This site on a helix-turn-helix domain-containing protein from Acetobacterium mixes oily side chains with charged ones. A minibinder, here 94 residues long, must shield the former from water without leaving the latter buried and unpaired.

Target sequence: MYLEERLEAIERKQEEIISQNTVILTLLKQEREPNLTFLSTKDFAEKAAISYAVARRIIKNGVLPEPICLKVAGQDRIHWPKFCEWLAVPGNAKKLEKI

Starting binder: MFSRFFKRFRRRFRRRSGSASRFKKLLKELKKKKGKEKVAPQALAVAQEEVRAIFADDSPEDARARRFFIDMVESLASNGNGEPLIAFLLNILS

Structure prediction before any mutation:
């Protein structure tokens, strides 16, 4: 089953768009690879090389600030580039260890 | 999990002759432009090549770390400037 080139079928939820205008612009600019900016919990776990359970725990505990983790149409989304930027700051990786 | 990835990266990085020199050179180049310019494709390639060399083993642990850091570095370098990659390099070199 290919996840790959559902390029990037942008899952659209009208109601959530109002608070997330930049999300739509980012998704429209995505390249063909799963370099989608906003990842589902499952895709985040896969790209971060962690289990789904760990990814859910990270999201649920609210350690990631809102620009990184937000809800789109009731589903959690992770902004991968902002997550990488946040994780690159010394000390932030350690915050995830305690969950 | 992520702390373990970074701990392993630093430990192996310190054991590899030449890796620190390449990252310091890359950092110097990025700081010269004050992080304002787009990261050159060659700079990204250097960073990813070092990741591959550091996590060269066929073990599942190395494969996981290699994939994670290659993707992370690509994302940091794909910004409109070099500031995120500078932060990563400073983190690793500390």
């Amino acid at each position: 089953m290919y996840l790959e080139e559902r390029l990037e079928a942008i899952e659209r939820k009208q109601e959530e768009i109002i608070s997330q205008n930049t999300v739509i612009l980012t998704l429209l600019k995505q390249e063909r690879e799963p370099n989608l900016t906003f990842l589902s919990t499952k895709d985040f776990a896969e790209k971060a090389a962690i289990s789904y359970a760990v990814a859910r725990r990270i999201i649920k505990n609210g350690v990631l600030p809102e620009p990184i983790c937000l809800k789109v149409a009731g589903q959690d989304r992770i902004h991968w580039p902002k997550f990488c930027e946040w994780l690159a700051v010394p000390g932030n990786a350690k915050k995830l260890e305690k969950i | 999990m992520f702390s373990r990835f970074f701990k392993r990266f630093r430990r192996r990085f310190r054991r590899r002759s030449g890796s620190a020199s390449r990252f310091k050179k890359l950092l110097k180049e990025l700081k010269k432009k004050k992080g304002k310019e787009k990261v050159a494709p060659q700079a990204l390639a250097v960073a990813q090549e070092e990741v591959r060399a550091i996590f060269a083993d066929d073990s599942p642990e190395d494969a996981r770390a290699r994939r994670f850091f290659i993707d992370m570095v690509e994302s940091l370098a794909s910004n409109g400037n070099g500031e995120p990659l500078i932060a990563f390099l400073l983190n690793i070199l500390s």

All structures and binding outcomes here are computed predictions, with no measured affinities behind them. Each mutant is built from the running best and compared with it.

## Mutant 1

Q: Assume S3A and D71S are introduced. Binder S3 hydrogen-bonds to target E97, and binder D71 grazes target K47 and W80. Is binding predicted to drop?

A: No, it is predicted to rise, and both mutations carry forward. A3 rests against target A93, K94 and E97, S71 remains peripheral, and binder R67 gains contact with target A49. Alanine may steady helix 1, but neither mutation is tested alone.

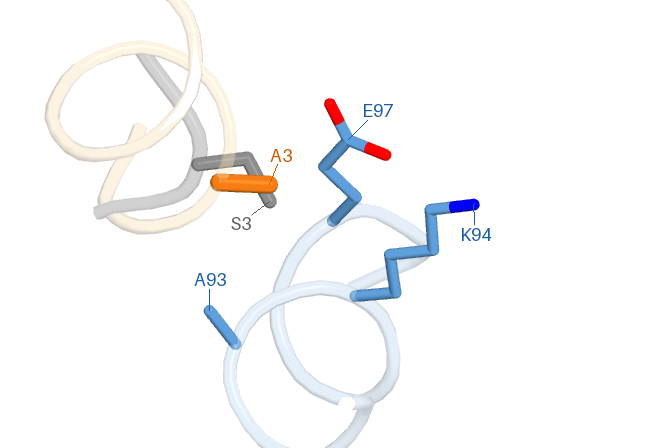
S3A near target A93, K94 and E97, with the old side chain gray, the new one orange and target residues blue. Each close-up shows one of several predicted models, with close polar atoms joined by dashes; the text goes by what most predictions agree on, which may be fewer bonds.

## Mutant 2

Q: Binder A45, in helix 3, has no lasting contact with the target. What is the predicted binding outcome of A45R?

A: No meaningful shift, so A45 stays. Arginine finds no lasting partner either, which probably explains the indifference.

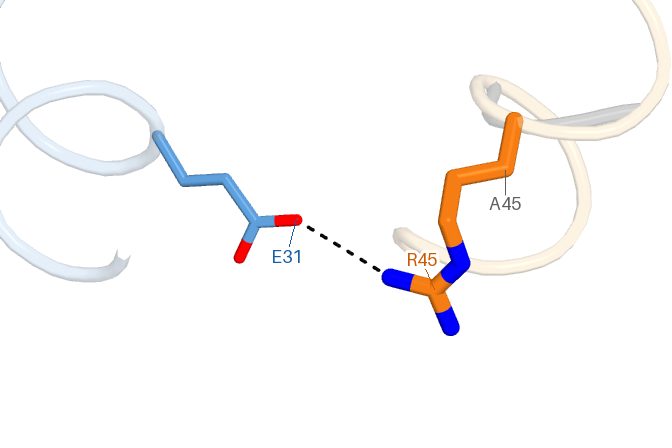
A45R and target E31, with the old binder overlaid on the new pose.

## Mutant 3

Q: Binder M72, in helix 4, lies against target C84, L87 and A88, while binder P84, in helix 5, meets target E85. Is the M72A/P84Y mutant predicted to bind less well than the running best?

A: Yes, much weaker binding is predicted. A72 only brushes target W80 and C84, Y84 meets target P81, and the binder shifts position. Losing methionine's long nonpolar reach is a plausible cause, though the tyrosine may share the blame.

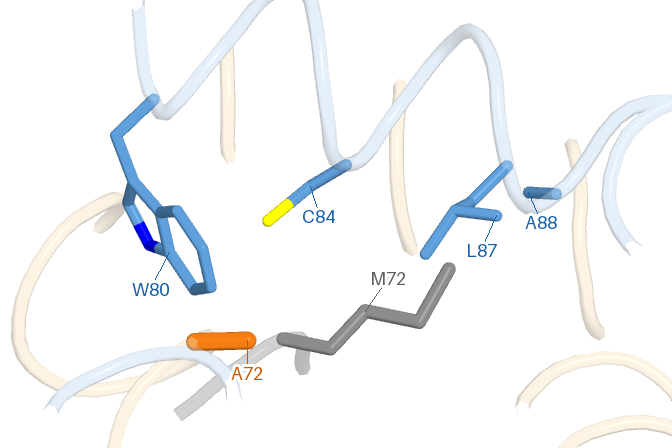
M72A with target W80, C84, L87 and A88.

## Mutant 4

Q: Binder F2 nestles among target A48, I50, F83, L87 and L96, and binder L76 covers target C84 and E85. What is the predicted verdict on F2W with L76R?

A: Unfavorable: far weaker binding is expected. The mutant cannot be placed reliably, so its contacts are unknown. Tryptophan may overfill the pocket, or arginine may disrupt a nonpolar contact.

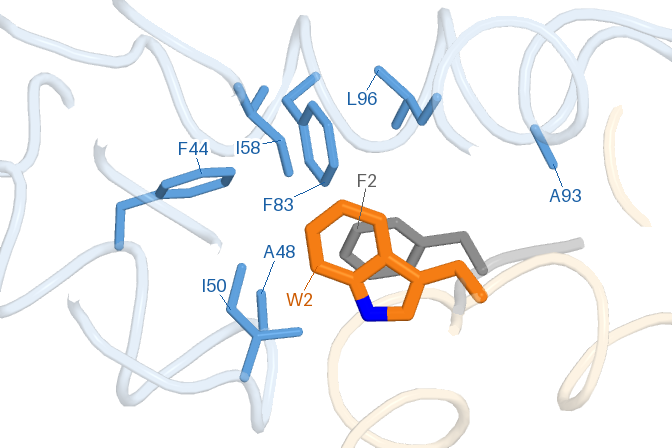
F2W overlaid on the earlier design's pose, amid target residues including I50, F83 and L96.

## Mutant 5

Q: Assume S75A is introduced in helix 4, where the binder's serine touches target C84. Is binding predicted to drop?

A: No, it is predicted to stay level, and S75 is retained. Alanine touches target W80 and C84, suggesting that a small side chain serves here with or without a hydroxyl.

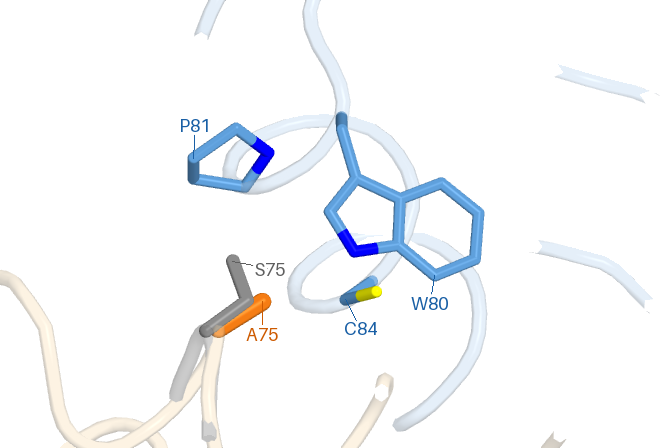
S75A beside target W80, P81 and C84, with the old binder overlaid on the new pose.

## Mutant 6

Q: In the running best, binder M1 only skims target I50 and E97, and binder loop residue N81 has no stable target partner. What is the predicted outcome of M1S with N81R?

A: An improvement, and this becomes the running best. S1 just reaches target E97, while R81 forms a salt bridge with target E85. That charge pair is the likelier source of the gain, although this mutant cannot separate the mutations.

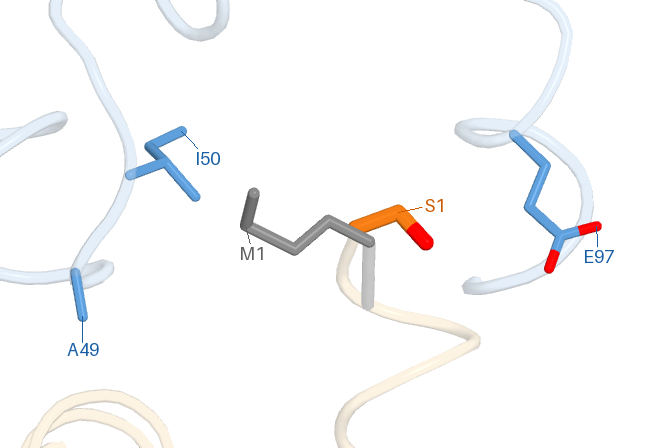
M1S with target A49, I50 and E97.

## Mutant 7

Q: Binder A3 now contacts target A93 and E97, and binder R64 leans on target A49. Would the A3F/R64V mutant be expected to bind less well?

A: Yes, weaker binding is predicted. F3 adds contact with target K94, but V64 scarcely reaches target A49, and binder F68 loses target W80. Valine may be too short and a poor fit for helix 4, or the ring may suit its charged neighbors badly.

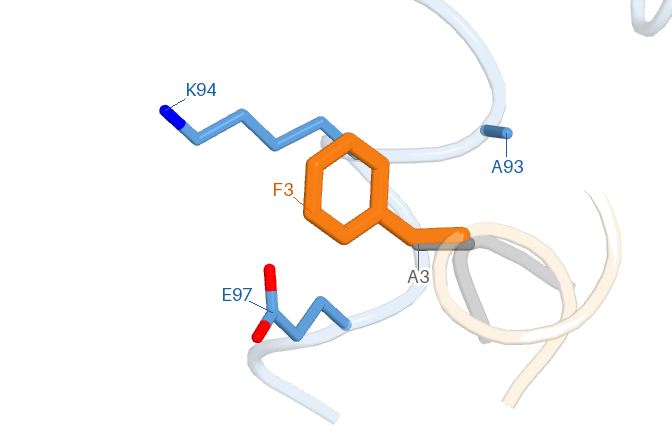
A3F with target A93, K94 and E97.

## Mutant 8

Q: Binder R67, in helix 4, rests against target A49. What is the predicted verdict on R67L?

A: Unfavorable: much weaker binding is expected. Leucine makes only glancing contact with target E46, K47 and A49. Binder F68 loses target W80, and binder R81 loses its salt bridge. Arginine's length and polar tip may help seat the binder, although the local contacts do not fully explain so large a loss.

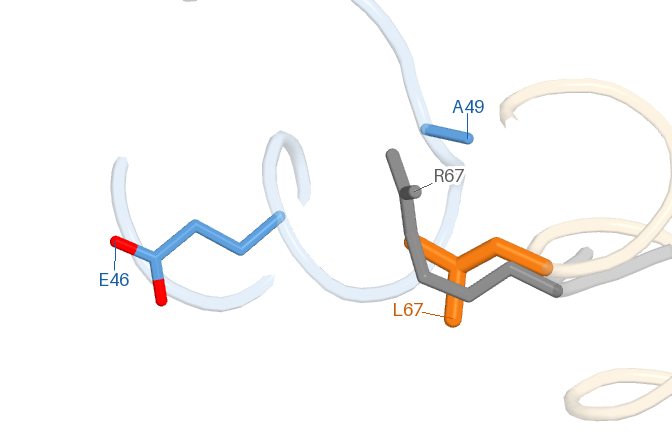
R67L with target E46 and A49.

## Mutant 9

Q: Assume S1Y and F68W are introduced. Binder S1 grazes target E97, and binder F68 sits against target A48, W80 and L87. Is binding predicted to drop?

A: Yes, it is predicted to drop sharply, and no dependable binding arrangement emerges. The larger ring may not fit the space F68 occupies, but a contribution from Y1 cannot be excluded.

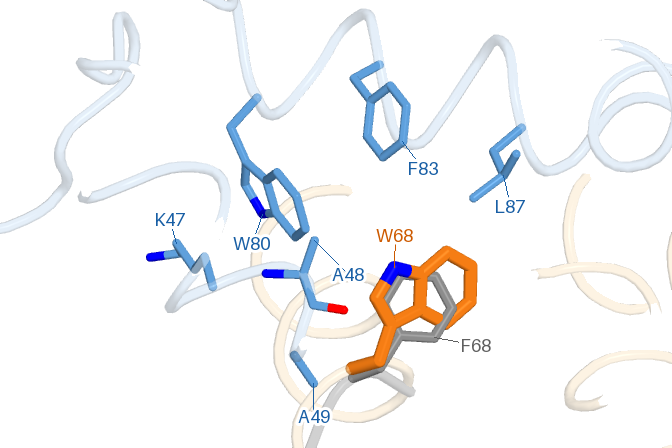
F68W overlaid on the earlier design's pose, near target residues including A48, W80 and L87.

## Mutant 10

Q: Binder N91, in helix 5, hydrogen-bonds to the backbone of target A88 and touches target P90. What is the predicted outcome of N91T?

A: A reduction. Threonine preserves the hydrogen bond but loses the proline contact. Asparagine's longer side chain apparently offers a fit that the bond alone cannot replace.

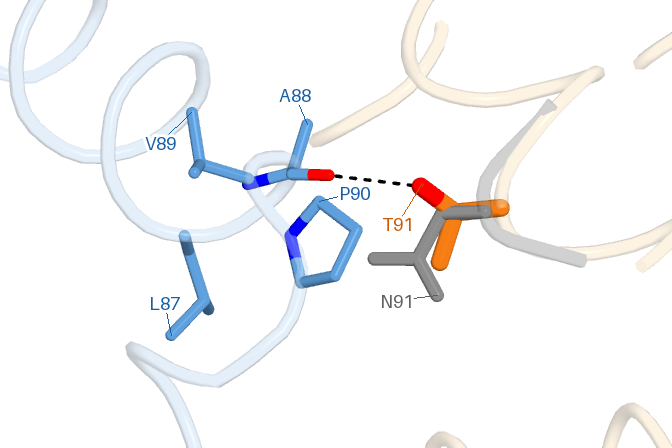
N91T with target L87, A88, V89 and P90.

## Mutant 11

Q: Binder S75 touches target C84, and binder P84 touches target E85. Is the S75Y/P84M mutant predicted to bind less well than the running best?

A: Yes, weaker binding is predicted. Y75 additionally reaches target P81, and M84 reaches target A88. Yet helix 1 trades contacts, with binder F2 and F6 both losing target L87. Added bulk may unseat the binder, though either mutation could be responsible.

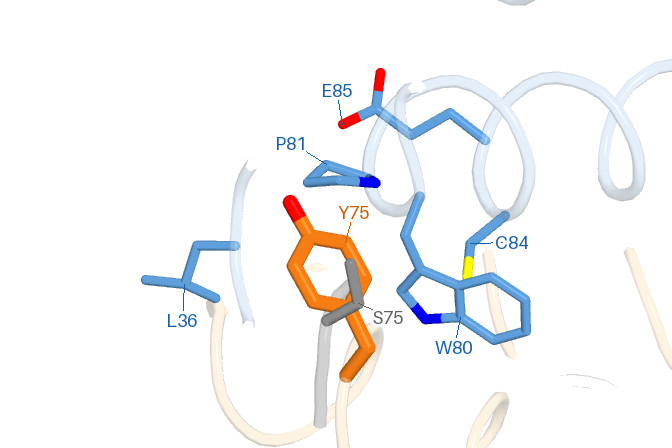
S75Y near target W80, P81, C84 and E85.

## Mutant 12

Q: Binder R81 forms a salt bridge with target E85. What is the predicted verdict on the reversion R81N?

A: Unfavorable: weaker binding is expected, so R81 stays. Asparagine again has no consistent target contact. This isolated reversal supports the inference that the charge pair contributes to mutant 6's gain.

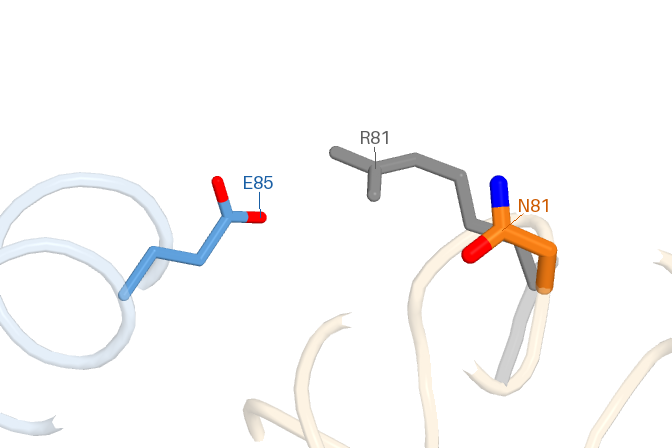
R81N with target E85.

## Mutant 13

Q: Assume F2I is introduced in helix 1, replacing the binder's ring among target A48, I50, F83, L87 and L96. Is binding predicted to drop?

A: No, it is predicted to rise, and I2 joins the running best. Isoleucine keeps all those neighbors except A48. Binder F5 gains target A49, while binder A3 loses target A93. A more compact hydrophobic side chain may let the helix settle better, consistent with the poor showing of the F2W-containing mutant.

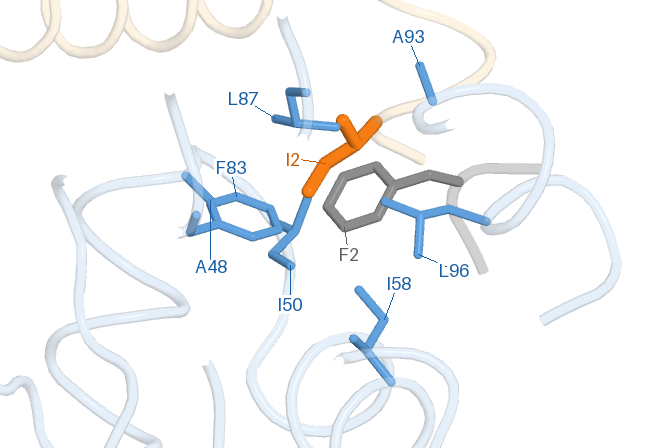
F2I amid target residues including I50, F83, L87 and L96.

## Mutant 14

Q: Binder F5, in helix 1, lies across target A49 and I50. What is the predicted outcome of F5W?

A: No meaningful shift, so F5 remains. Tryptophan covers the same residues, while binder I2 loses target F83. There seems to be room for a larger ring but no net benefit.

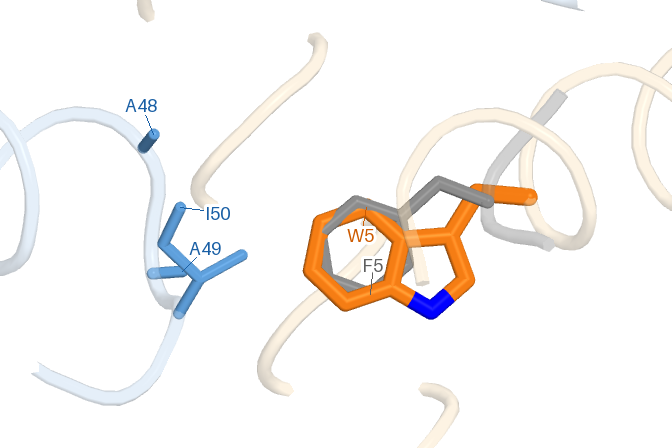
F5W with target A48, A49 and I50.

## Mutant 15

Q: Binder A3 touches target E97, and binder F6 contacts target L87 and A93. Would the A3S/F6M mutant be expected to bind less well?

A: Yes, weaker binding is predicted. S3 touches target E97 without recovering its original hydrogen bond, and M6 keeps target A93 but loses L87. Poorer hydrophobic coverage is a likely cause, though serine may also loosen the helix.

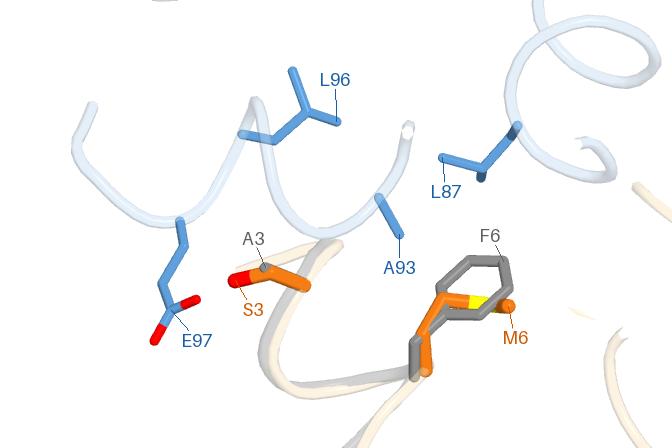
A3S and F6M with target L87, A93, L96 and E97.

## Mutant 16

Q: Binder F68, in helix 4, spans target A48, W80 and L87. What is the predicted verdict on F68I?

A: Unfavorable: far weaker binding is expected. Of those neighbors, isoleucine retains only A48, and binder F5 loses target A49. The swap that helps at position 2 probably hurts here because bridging this patch takes a broad ring.

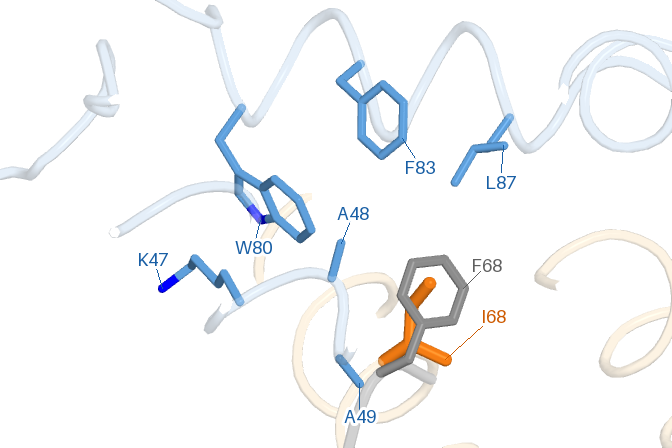
F68I near target residues including A48, W80 and L87.

## What this target wants

The best design overall is mutant 13, carrying M1S, F2I, S3A, D71S and N81R. It is predicted to bind far better than the starting design, with a confidently modelled interface.

Final binder: SIARFFKRFRRRFRRRSGSASRFKKLLKELKKKKGKEKVAPQALAVAQEEVRAIFADDSPEDARARRFFISMVESLASNGRGEPLIAFLLNILS

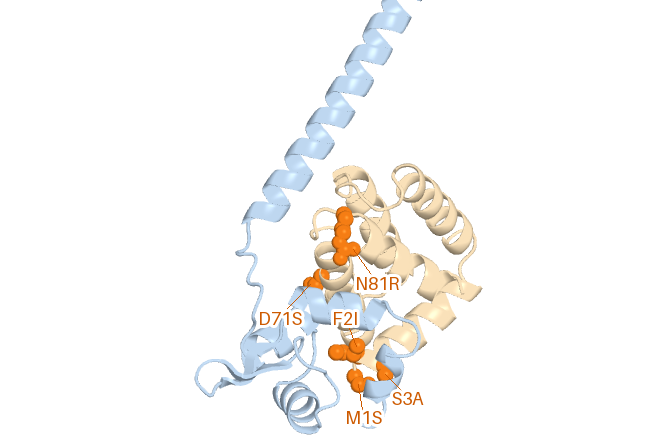
The final complex, with the target pale blue, the binder pale orange and side chains that differ from the start as orange spheres.

The predictions favor a closely fitted hydrophobic center supplied by binder helices 1 and 4. Position 2 prefers isoleucine among target I50, F83, L87 and L96, while position 68 prefers phenylalanine against target A48, W80 and L87. Binder F6 and M72 also cover target L87 and seem worth keeping, on evidence from paired mutations only. Binder position 5 accepts phenylalanine or tryptophan, and position 75 accepts serine or alanine.

Around that center, the predictions favor binder R81 paired with target E85, R67 against target A49, and N91 beside target A88 and P90. The final model also shows binder N79 hydrogen-bonding to target E85 and binder K7 pairing with target E97, though neither is tested by mutation.

The predictions argue against shortening binder R67, F68, R81 or N91. More tentatively, they discourage trimming R64 or M72, placing a charge at 76, or adding bulk at 2, 3, 68, 75 or 84, since those mutations all come in pairs.